# Binder substitutions against a Pseudomonadota HTH domain-containing protein

The target is an HTH domain-containing protein from Pseudomonadota, or possibly one domain of it.

Target sequence: MLDVIGQRQRTVLNLLLENKEGLTIDQMAASLGITRTAVREHVGSLERDRLVAPGAFALSTGGRPGRRYALTARGLAMFPKHYDLMARMLLEALTQRLGSAEAERELRALGAKLATQLKSKVAGRSLPERARAVAALMRELGYEASARESGETSIEALNCVYHELAQADQTVCALDLALIEDLTDAQVEHRACMARGDNACVFCLRQKSEIRNQKSEA

Starting binder: MSKKEKVEKLLEEFEKKLTNPEEYRVFLLVELVFSVLVRQADKKGMSEDERDEELEEFKDFLKEFEGFR

Here is the predicted structure of the unmutated complex.
Amino acid sequence: MLDVIGQRQRTVLNLLLENKEGLTIDQMAASLGITRTAVREHVGSLERDRLVAPGAFALSTGGRPGRRYALTARGLAMFPKHYDLMARMLLEALTQRLGSAEAERELRALGAKLATQLKSKVAGRSLPERARAVAALMRELGYEASARESGETSIEALNCVYHELAQADQTVCALDLALIEDLTDAQVEHRACMARGDNACVFCLRQKSEIRNQKSEA
Amino acid sequence: MSKKEKVEKLLEEFEKKLTNPEEYRVFLLVELVFSVLVRQADKKGMSEDERDEELEEFKDFLKEFEGFR
Repeated sequence: MLDVIGQRQRTVLNLLLENKEGLTIDQMAASLGITRTAVREHVGSLERDRLVAPGAFALSTGGRPGRRYALTARGLAMFPKHYDLMARMLLEALTQRLGSAEAERELRALGAKLATQLKSKVAGRSLPERARAVAALMRELGYEASARESGETSIEALNCVYHELAQADQTVCALDLALIEDLTDAQVEHRACMARGDNACVFCLRQKSEIRNQKSEA
Repeated sequence: MSKKEKVEKLLEEFEKKLTNPEEYRVFLLVELVFSVLVRQADKKGMSEDERDEELEEFKDFLKEFEGFR
């Protein structure tokens, strides 16, 4: 009888889920506390089932490069709620049907529509207050977002489900940009983007409206 | 019940069962792709059978991800 997924194989899959760029046999053995031979046997079984695949070589500080193994799309599908993979496939489907320019327009329109539904939940007389409120609301929507006031008011988001898709195309950020622009009623500069390889998405905010708005509410 | 209506019901049930706050953002993309598929089918004058085939393919795509089954 063929058991495709045993307990140890699931442990290897979980480890690779946490390390989507892949790990070497040595790294997996160290992390799991088992021998390299045991890891090779588990990885071999998973590779035969097309759940993992070899990828780019990793250079180790130990002097010998090792082949990295990572989850395939089939391997990721063994886990519930793989939203980063799903988002990438959905954005590919959208872009293939519409082209990048129209996909960007649709994503921007979606962000604006969502903002209209949520705008009553954003309060604040000043731009920093509104930015904090919007960052809090974005966290309720599943972002790892925070407001910052170091010089300029900005919103930083640390989760980007579109990272690899958007390496050459920033279309995927249009939803977030439109959402933030409309909720804060501010000019937004997309200062940093994980889709371009930055460490986070950073949206810098500048006031559209006159400073008078803050004074007129007294 | 049409295939469009069946997919609409599936999406409503998935929305109610979202268990991770981050899931909602991805769900917005799912709804957008669905709306684009329907609008393009209407624009192109697709037969009901052609539209239903595309909707079935979309449903099959969703089922590949365990979190939407």

All structures and binding effects here are computed, and experiments might show otherwise.

## Variant 1

According to the structural model, combining E23N, L28I, L29Q and V33T sharply decreases binding. All four lie in binder helix 2. In the starting design, E23 hydrogen-bonds to target Y83, L29 nestles among target A87, L90, L91 and Y162, and V33 meets target L90 and L94. The variant cannot be placed reliably. Polar groups facing that hydrophobic surface are a plausible cause, though no substitution is tested alone.

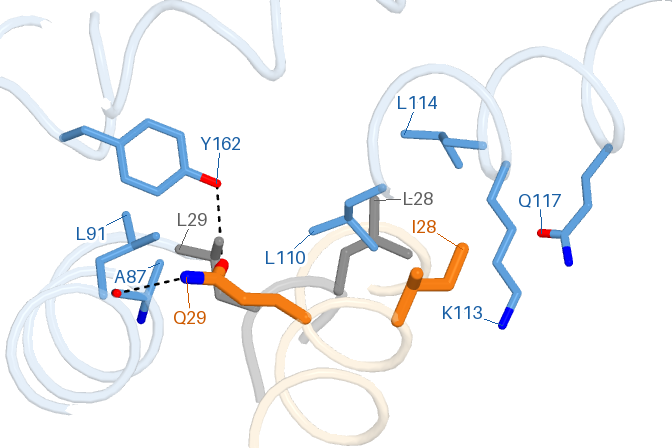
L29Q and L28I near target A87, L91, L110 and L114, with old side chains gray, new ones orange and target residues blue. Here and below, any dashes link polar atoms that lie close in one sampled model; only those that persist from model to model count as bonds in the text.

## Variant 2

Taken together, L28N, F61E, E64P and F65H are predicted to disfavor binding heavily. In helix 3, the incumbent's F61 covers target M89 and L90, and its F65 covers target M86. No dependable binding mode emerges, perhaps because a carboxylate suits this greasy patch poorly and proline can disrupt the helix.

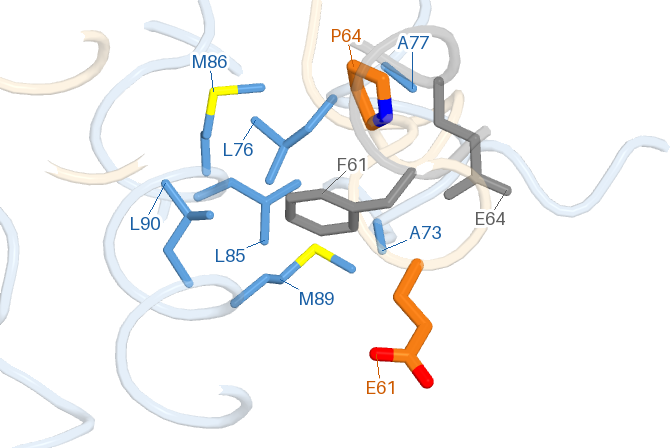
F61E and E64P near target M86, M89 and L90, with the variant laid onto the earlier pose.

## Variant 3

With P21V, E54Q and E57A, predicted affinity rises above the incumbent's, and all three are carried forward. Early in helix 2, P21 only grazes the target, whereas valine settles against target L118, E140 and L141. Q54 gives up a salt bridge to target R97, and position 57 has no steady contact either way. The binder also shifts, bringing its R25 into a hydrogen bond with target Y162, so the gain may reflect both new packing and reseating.

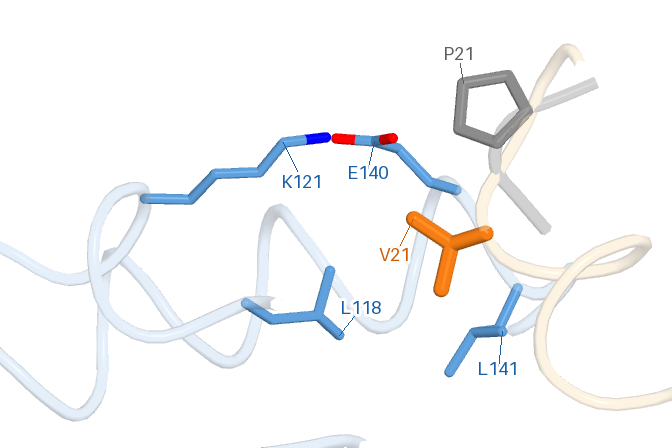
P21V near target L118, E140 and L141, with the old binder laid onto the new pose.

## Variant 4

The variant carrying E23A, R25Y, V26A and F58Q is predicted to bind far less strongly than the incumbent. Beforehand, E23 pairs with target K81, R25 hydrogen-bonds to target Y162, and V26 rests on target Y83 and M86. The alanines may leave gaps, and tyrosine lacks arginine's charge and flexibility, but there is no trustworthy complex in which to check this.

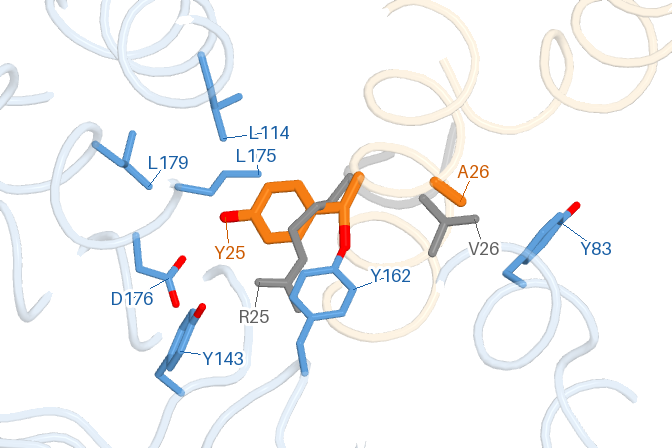
R25Y and V26A near target Y83, L114, Y162 and D176.

## Variant 5

In the model, E22D, V33F, L37R and E66D greatly decrease binding. The incumbent's V33 fits against target L90 and L94, and its L37 lies along target R97. Phenylalanine could crowd the first site, while arginine would bring like charges together at the second. Both aspartates shorten side chains that reach the target. The variant's placement is too uncertain to distinguish these explanations.

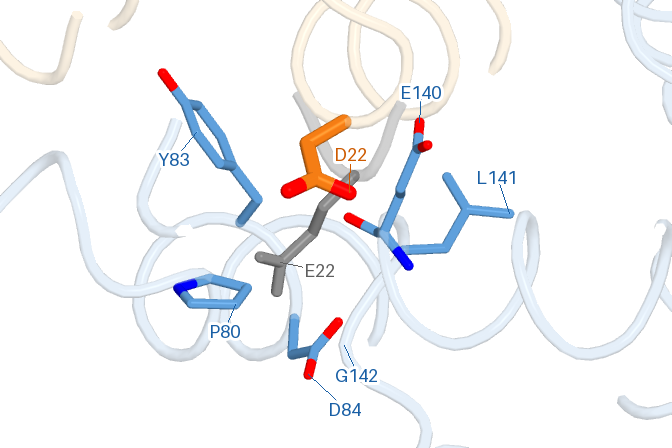
E22D near target Y83, D84, E140 and L141.

## Variant 6

As a set, Y24R, V30M and F68Q appear binding-neutral in the prediction, so the incumbent stays. R24 retains contact with target L114, and M30 with target L90. Near the binder's end, Q68 trades phenylalanine's contact with target M86 for packing against target H82 and Y83 and a hydrogen bond to the H82 backbone. These exchanges may roughly cancel.

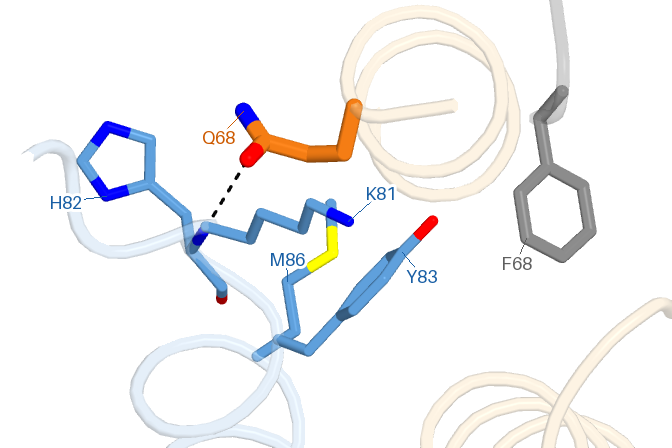
F68Q near target K81, H82, Y83 and M86, with the old binder laid onto the new pose.

## Variant 7

Computed affinity rises with E22Q, Y24R, V30M and V33L, making this the new incumbent. Q22 keeps its contact with target Y83, adds target L141 and hydrogen-bonds to the backbone of target E140. A neutral amide can donate such a bond, and probably suits these acidic surroundings better than glutamate. R24 now hydrogen-bonds to target Q117, while L33 keeps target L94 but leaves L90. Y24R and V30M also occur in the neutral variant 6, which points toward E22Q or V33L without isolating either.

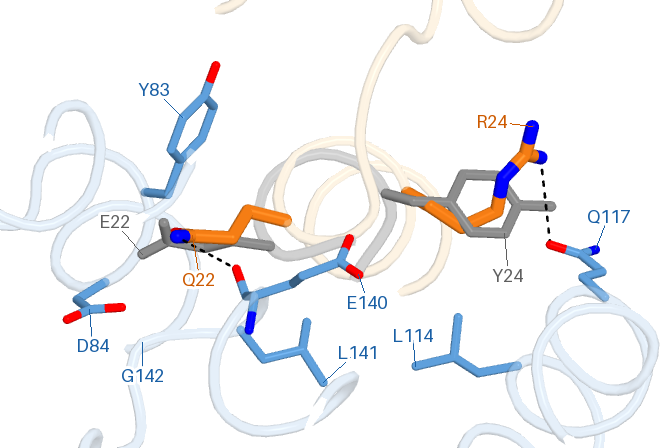
E22Q and Y24R near target Y83, Q117, E140 and L141.

## Variant 8

With V21I, L37M, R39K and E64A, the binder is expected to hold about as strongly as the incumbent, which is retained. I21 reaches further, to target L137, M37 still lies along target R97, and A64 brushes target M86. K39, however, loses arginine's salt bridges to target E102 and E106 despite keeping its charge. Extra packing may offset that loss.

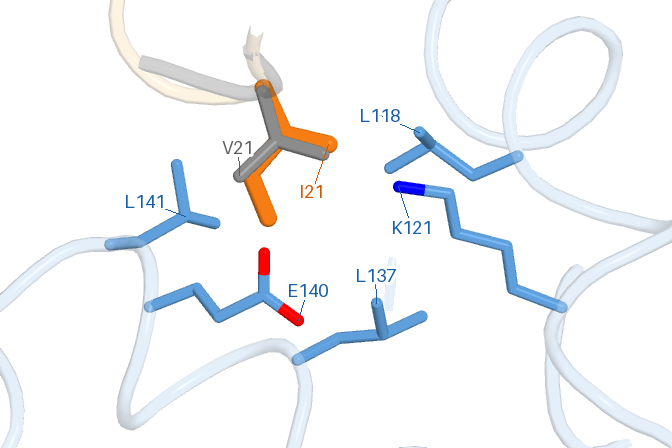
V21I near target L118, L137, E140 and L141.

## Variant 9

According to the model, M30R, L37Q and R69T decrease binding substantially. R30 still touches target L90, Q37 still touches target R97, and position 69 remains unengaged. Elsewhere, F61 loses target L90 and R39 loses target E102. These modest changes do not fully explain so large a drop, though placing a charge against target L90 may carry a desolvation cost.

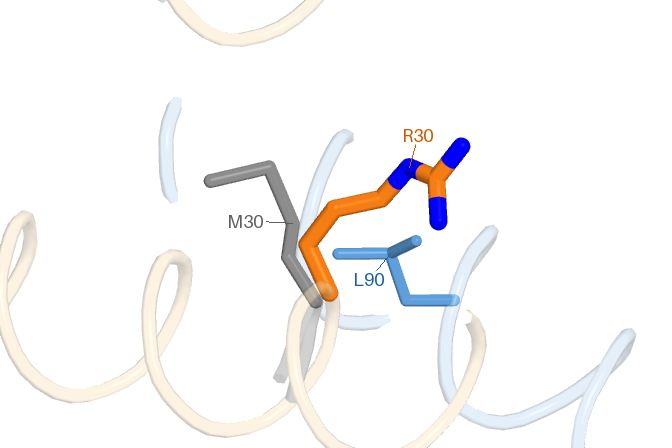
M30R beside target L90.

## Variant 10

Together, E15D, E23T, L28F and L29Y appear to disfavor binding in the model. Y29 actually adds contact with target L175 and a hydrogen bond to target Y162, and F28 exchanges target K113 for Q117. However, binder positions 22, 23 and 24 lose their hydrogen bonds to target E140, Y83 and Q117, respectively. The larger rings may be accommodated at the expense of those neighboring bonds.

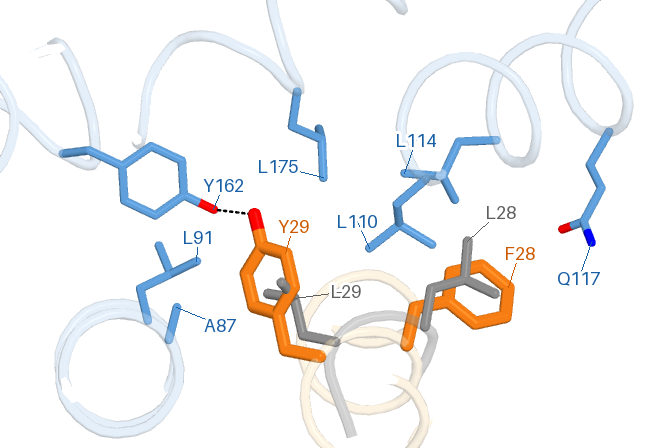
L29Y and L28F near target A87, L110, L114, Y162 and L175.

## Variant 11

Predicted affinity sinks far below the incumbent's with Q22M, E23M, R25Q and L29V. The incumbent's Q22, E23 and R25 hydrogen-bond to target E140, Y83, L141 and Y162. Methionine side chains cannot replace those bonds, and valine has less reach than leucine into the hydrophobic site. Such losses could be why the model finds no convincing arrangement.

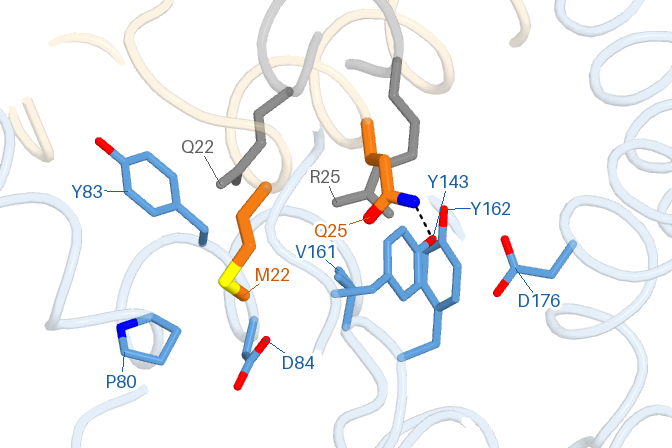
R25Q and Q22M near target Y83, D84, Y162 and D176.

## Variant 12

The E23D, R24Q, R25W and L29W variant is modelled as binding much less strongly. Both tryptophans find hydrophobic partners, with W29 reaching target L107, Y162 and L175. But the binder shifts, W25 lacks arginine's hydrogen bonds to target L141 and Y162, and D23 and Q24 only skim their former partners. Added bulk seems a poor exchange for well-placed polar groups.

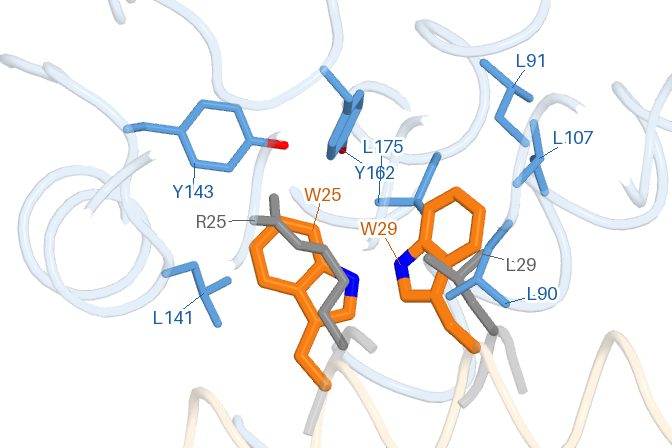
L29W and R25W near target L107, L141, Y162 and L175.

## Variant 13

The structural model indicates that K6E, N20T, E64A and F68Q increase binding, and all four are kept. Neither E6 nor T20 makes steady contact. A64 fits against target A77 and M86, where glutamate had no lasting partner. Q68 leaves target M86 and hydrogen-bonds to the backbone of target L76, F79, K81 and H82, while its own backbone bonds to target K81 and Y83. An amide, being both donor and acceptor, suits exposed loop backbone. Binder R25 also gains a salt bridge to target D176.

E64A and F68Q each appeared in a neutral variant, so any benefit may depend on their pairing or on the other substitutions.

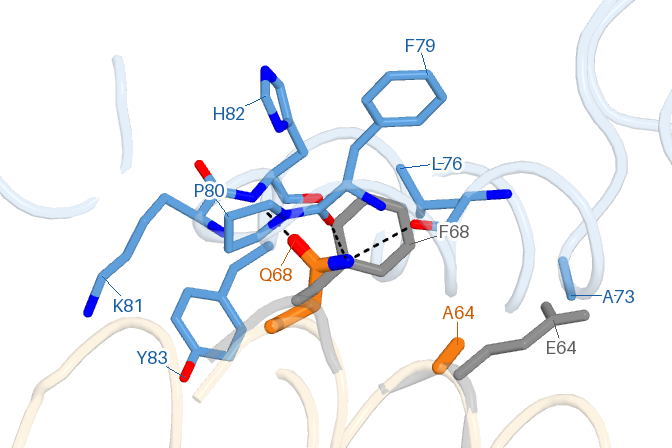
F68Q and E64A near target L76, F79, K81 and H82, with the old binder laid onto the new pose.

## Variant 14

Taken as a group, R25Q, F61R and Q68A are predicted to disfavor binding. Q25 keeps the hydrogen bond to target Y162 but loses the D176 salt bridge and the bond to the L141 backbone. R61 largely withdraws from the patch that phenylalanine covers, target A73, M86, M89 and L90. A68 touches target M86 but makes none of the loop hydrogen bonds. Any of these losses could contribute.

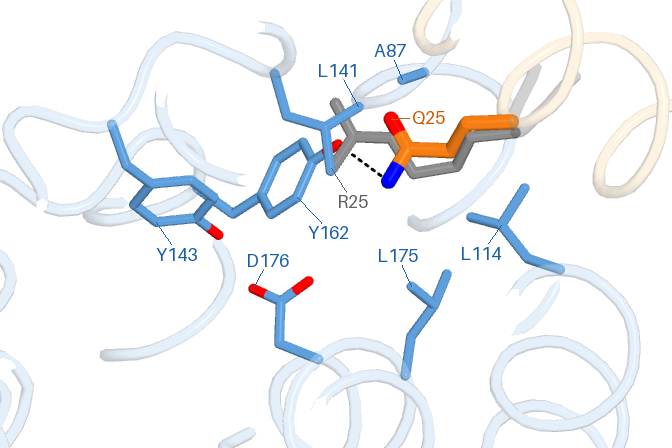
R25Q near target L114, L141, Y162 and D176.

## Variant 15

With Q22R, R25M, L28I and M30Q, computed affinity falls far below the incumbent's. M25 preserves packing against target L141 and L175 but none of arginine's polar interactions, suggesting that shape alone is insufficient here. R22 keeps the backbone bond to target E140 but loses that to D84. I28 leaves target K113, and Q30 leaves target M86.

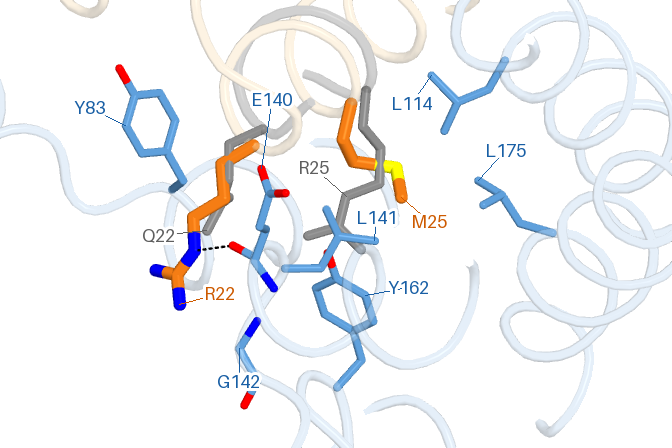
R25M and Q22R near target Y83, E140, L141 and Y162.

## Variant 16

The V21W, L29I and L32V variant is expected to bind less strongly than the incumbent. W21 spreads onto target L114, Q117 and K121, I29 swaps target L175 for L110, and V32 keeps leucine's partners. Although unchanged, binder R25 loses target L175 and its salt bridge to D176. That indirect loss may matter, as may the lower helix propensity of β-branched residues.

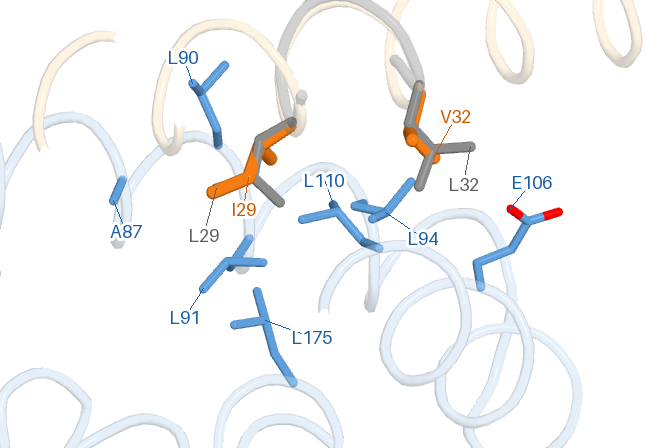
L29I and L32V near target A87, L91, L94, L110 and L175.

## Variant 17

According to the model, R24H, R25Q, M30F and R39Q decrease binding. The glutamines give up salt bridges to target D176 and E106, respectively. H24 makes only glancing contact with target L114, and F30 keeps target L90 but loses M86. Lost charge pairing is a reasonable explanation, though it cannot be separated from the packing changes.

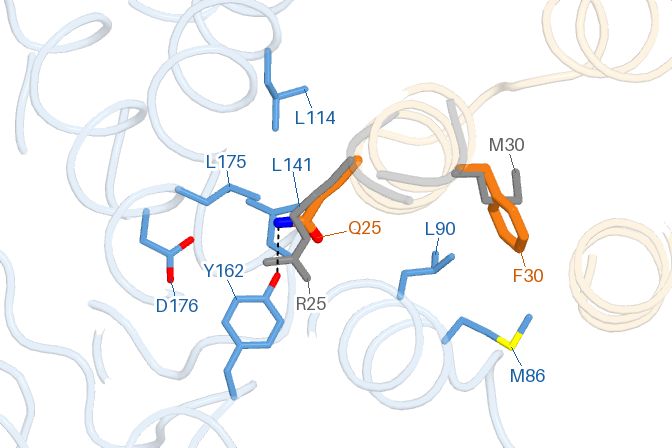
R25Q and M30F near target M86, L90, Y162 and D176.

## What the target wants from a binder

The best design is variant 13, which accumulates the substitutions of variants 3, 7 and 13 and is predicted to bind far better than the start, with a confidently modelled interface.

Final sequence: MSKKEEVEKLLEEFEKKLTTVQERRVFLLMELLFSVLVRQADKKGMSEDERDEQLEAFKDFLKAFEGQR

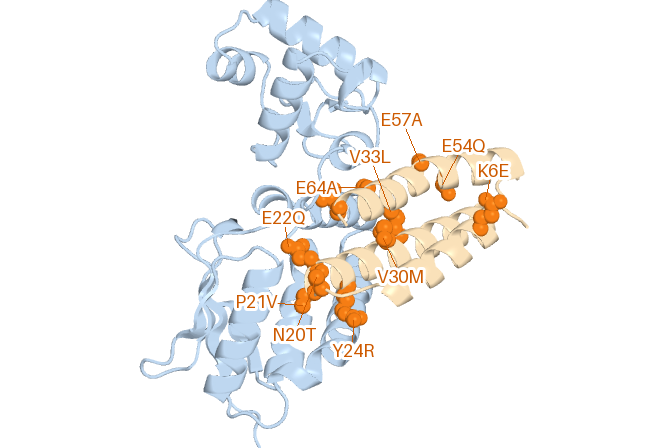
The final complex, with the target pale blue, the binder pale orange and side chains that differ from the start as orange spheres.

Since substitutions always came in groups, preferences at single positions are inferences. The predictions favor an aliphatic face on binder helix 2, where V26, L28, L29, M30, L32, L33 and V36 cover the target surface around M86, L90, L94 and L110. Binder V21 extends that face to target L118 and L141. Every variant replacing binder L29 fares worse, whether the replacement is polar, β-branched or aromatic.

Around this core, the predictions favor specific polar partners: Q22 for the target E140 backbone, E23 for target Y83, R39 for target E106, and especially R25 for target L141, Y162 and D176. On helix 3 they favor phenylalanines at 61 and 65 over target M86 and its neighbors, with a small residue at 64 and a glutamine at 68 that engages the target's F79–H82 loop.

They argue against charged or polar residues at binder positions 29, 30 and 61, proline within helix 3, and large aromatics that add packing while nearby hydrogen bonds or salt bridges are lost.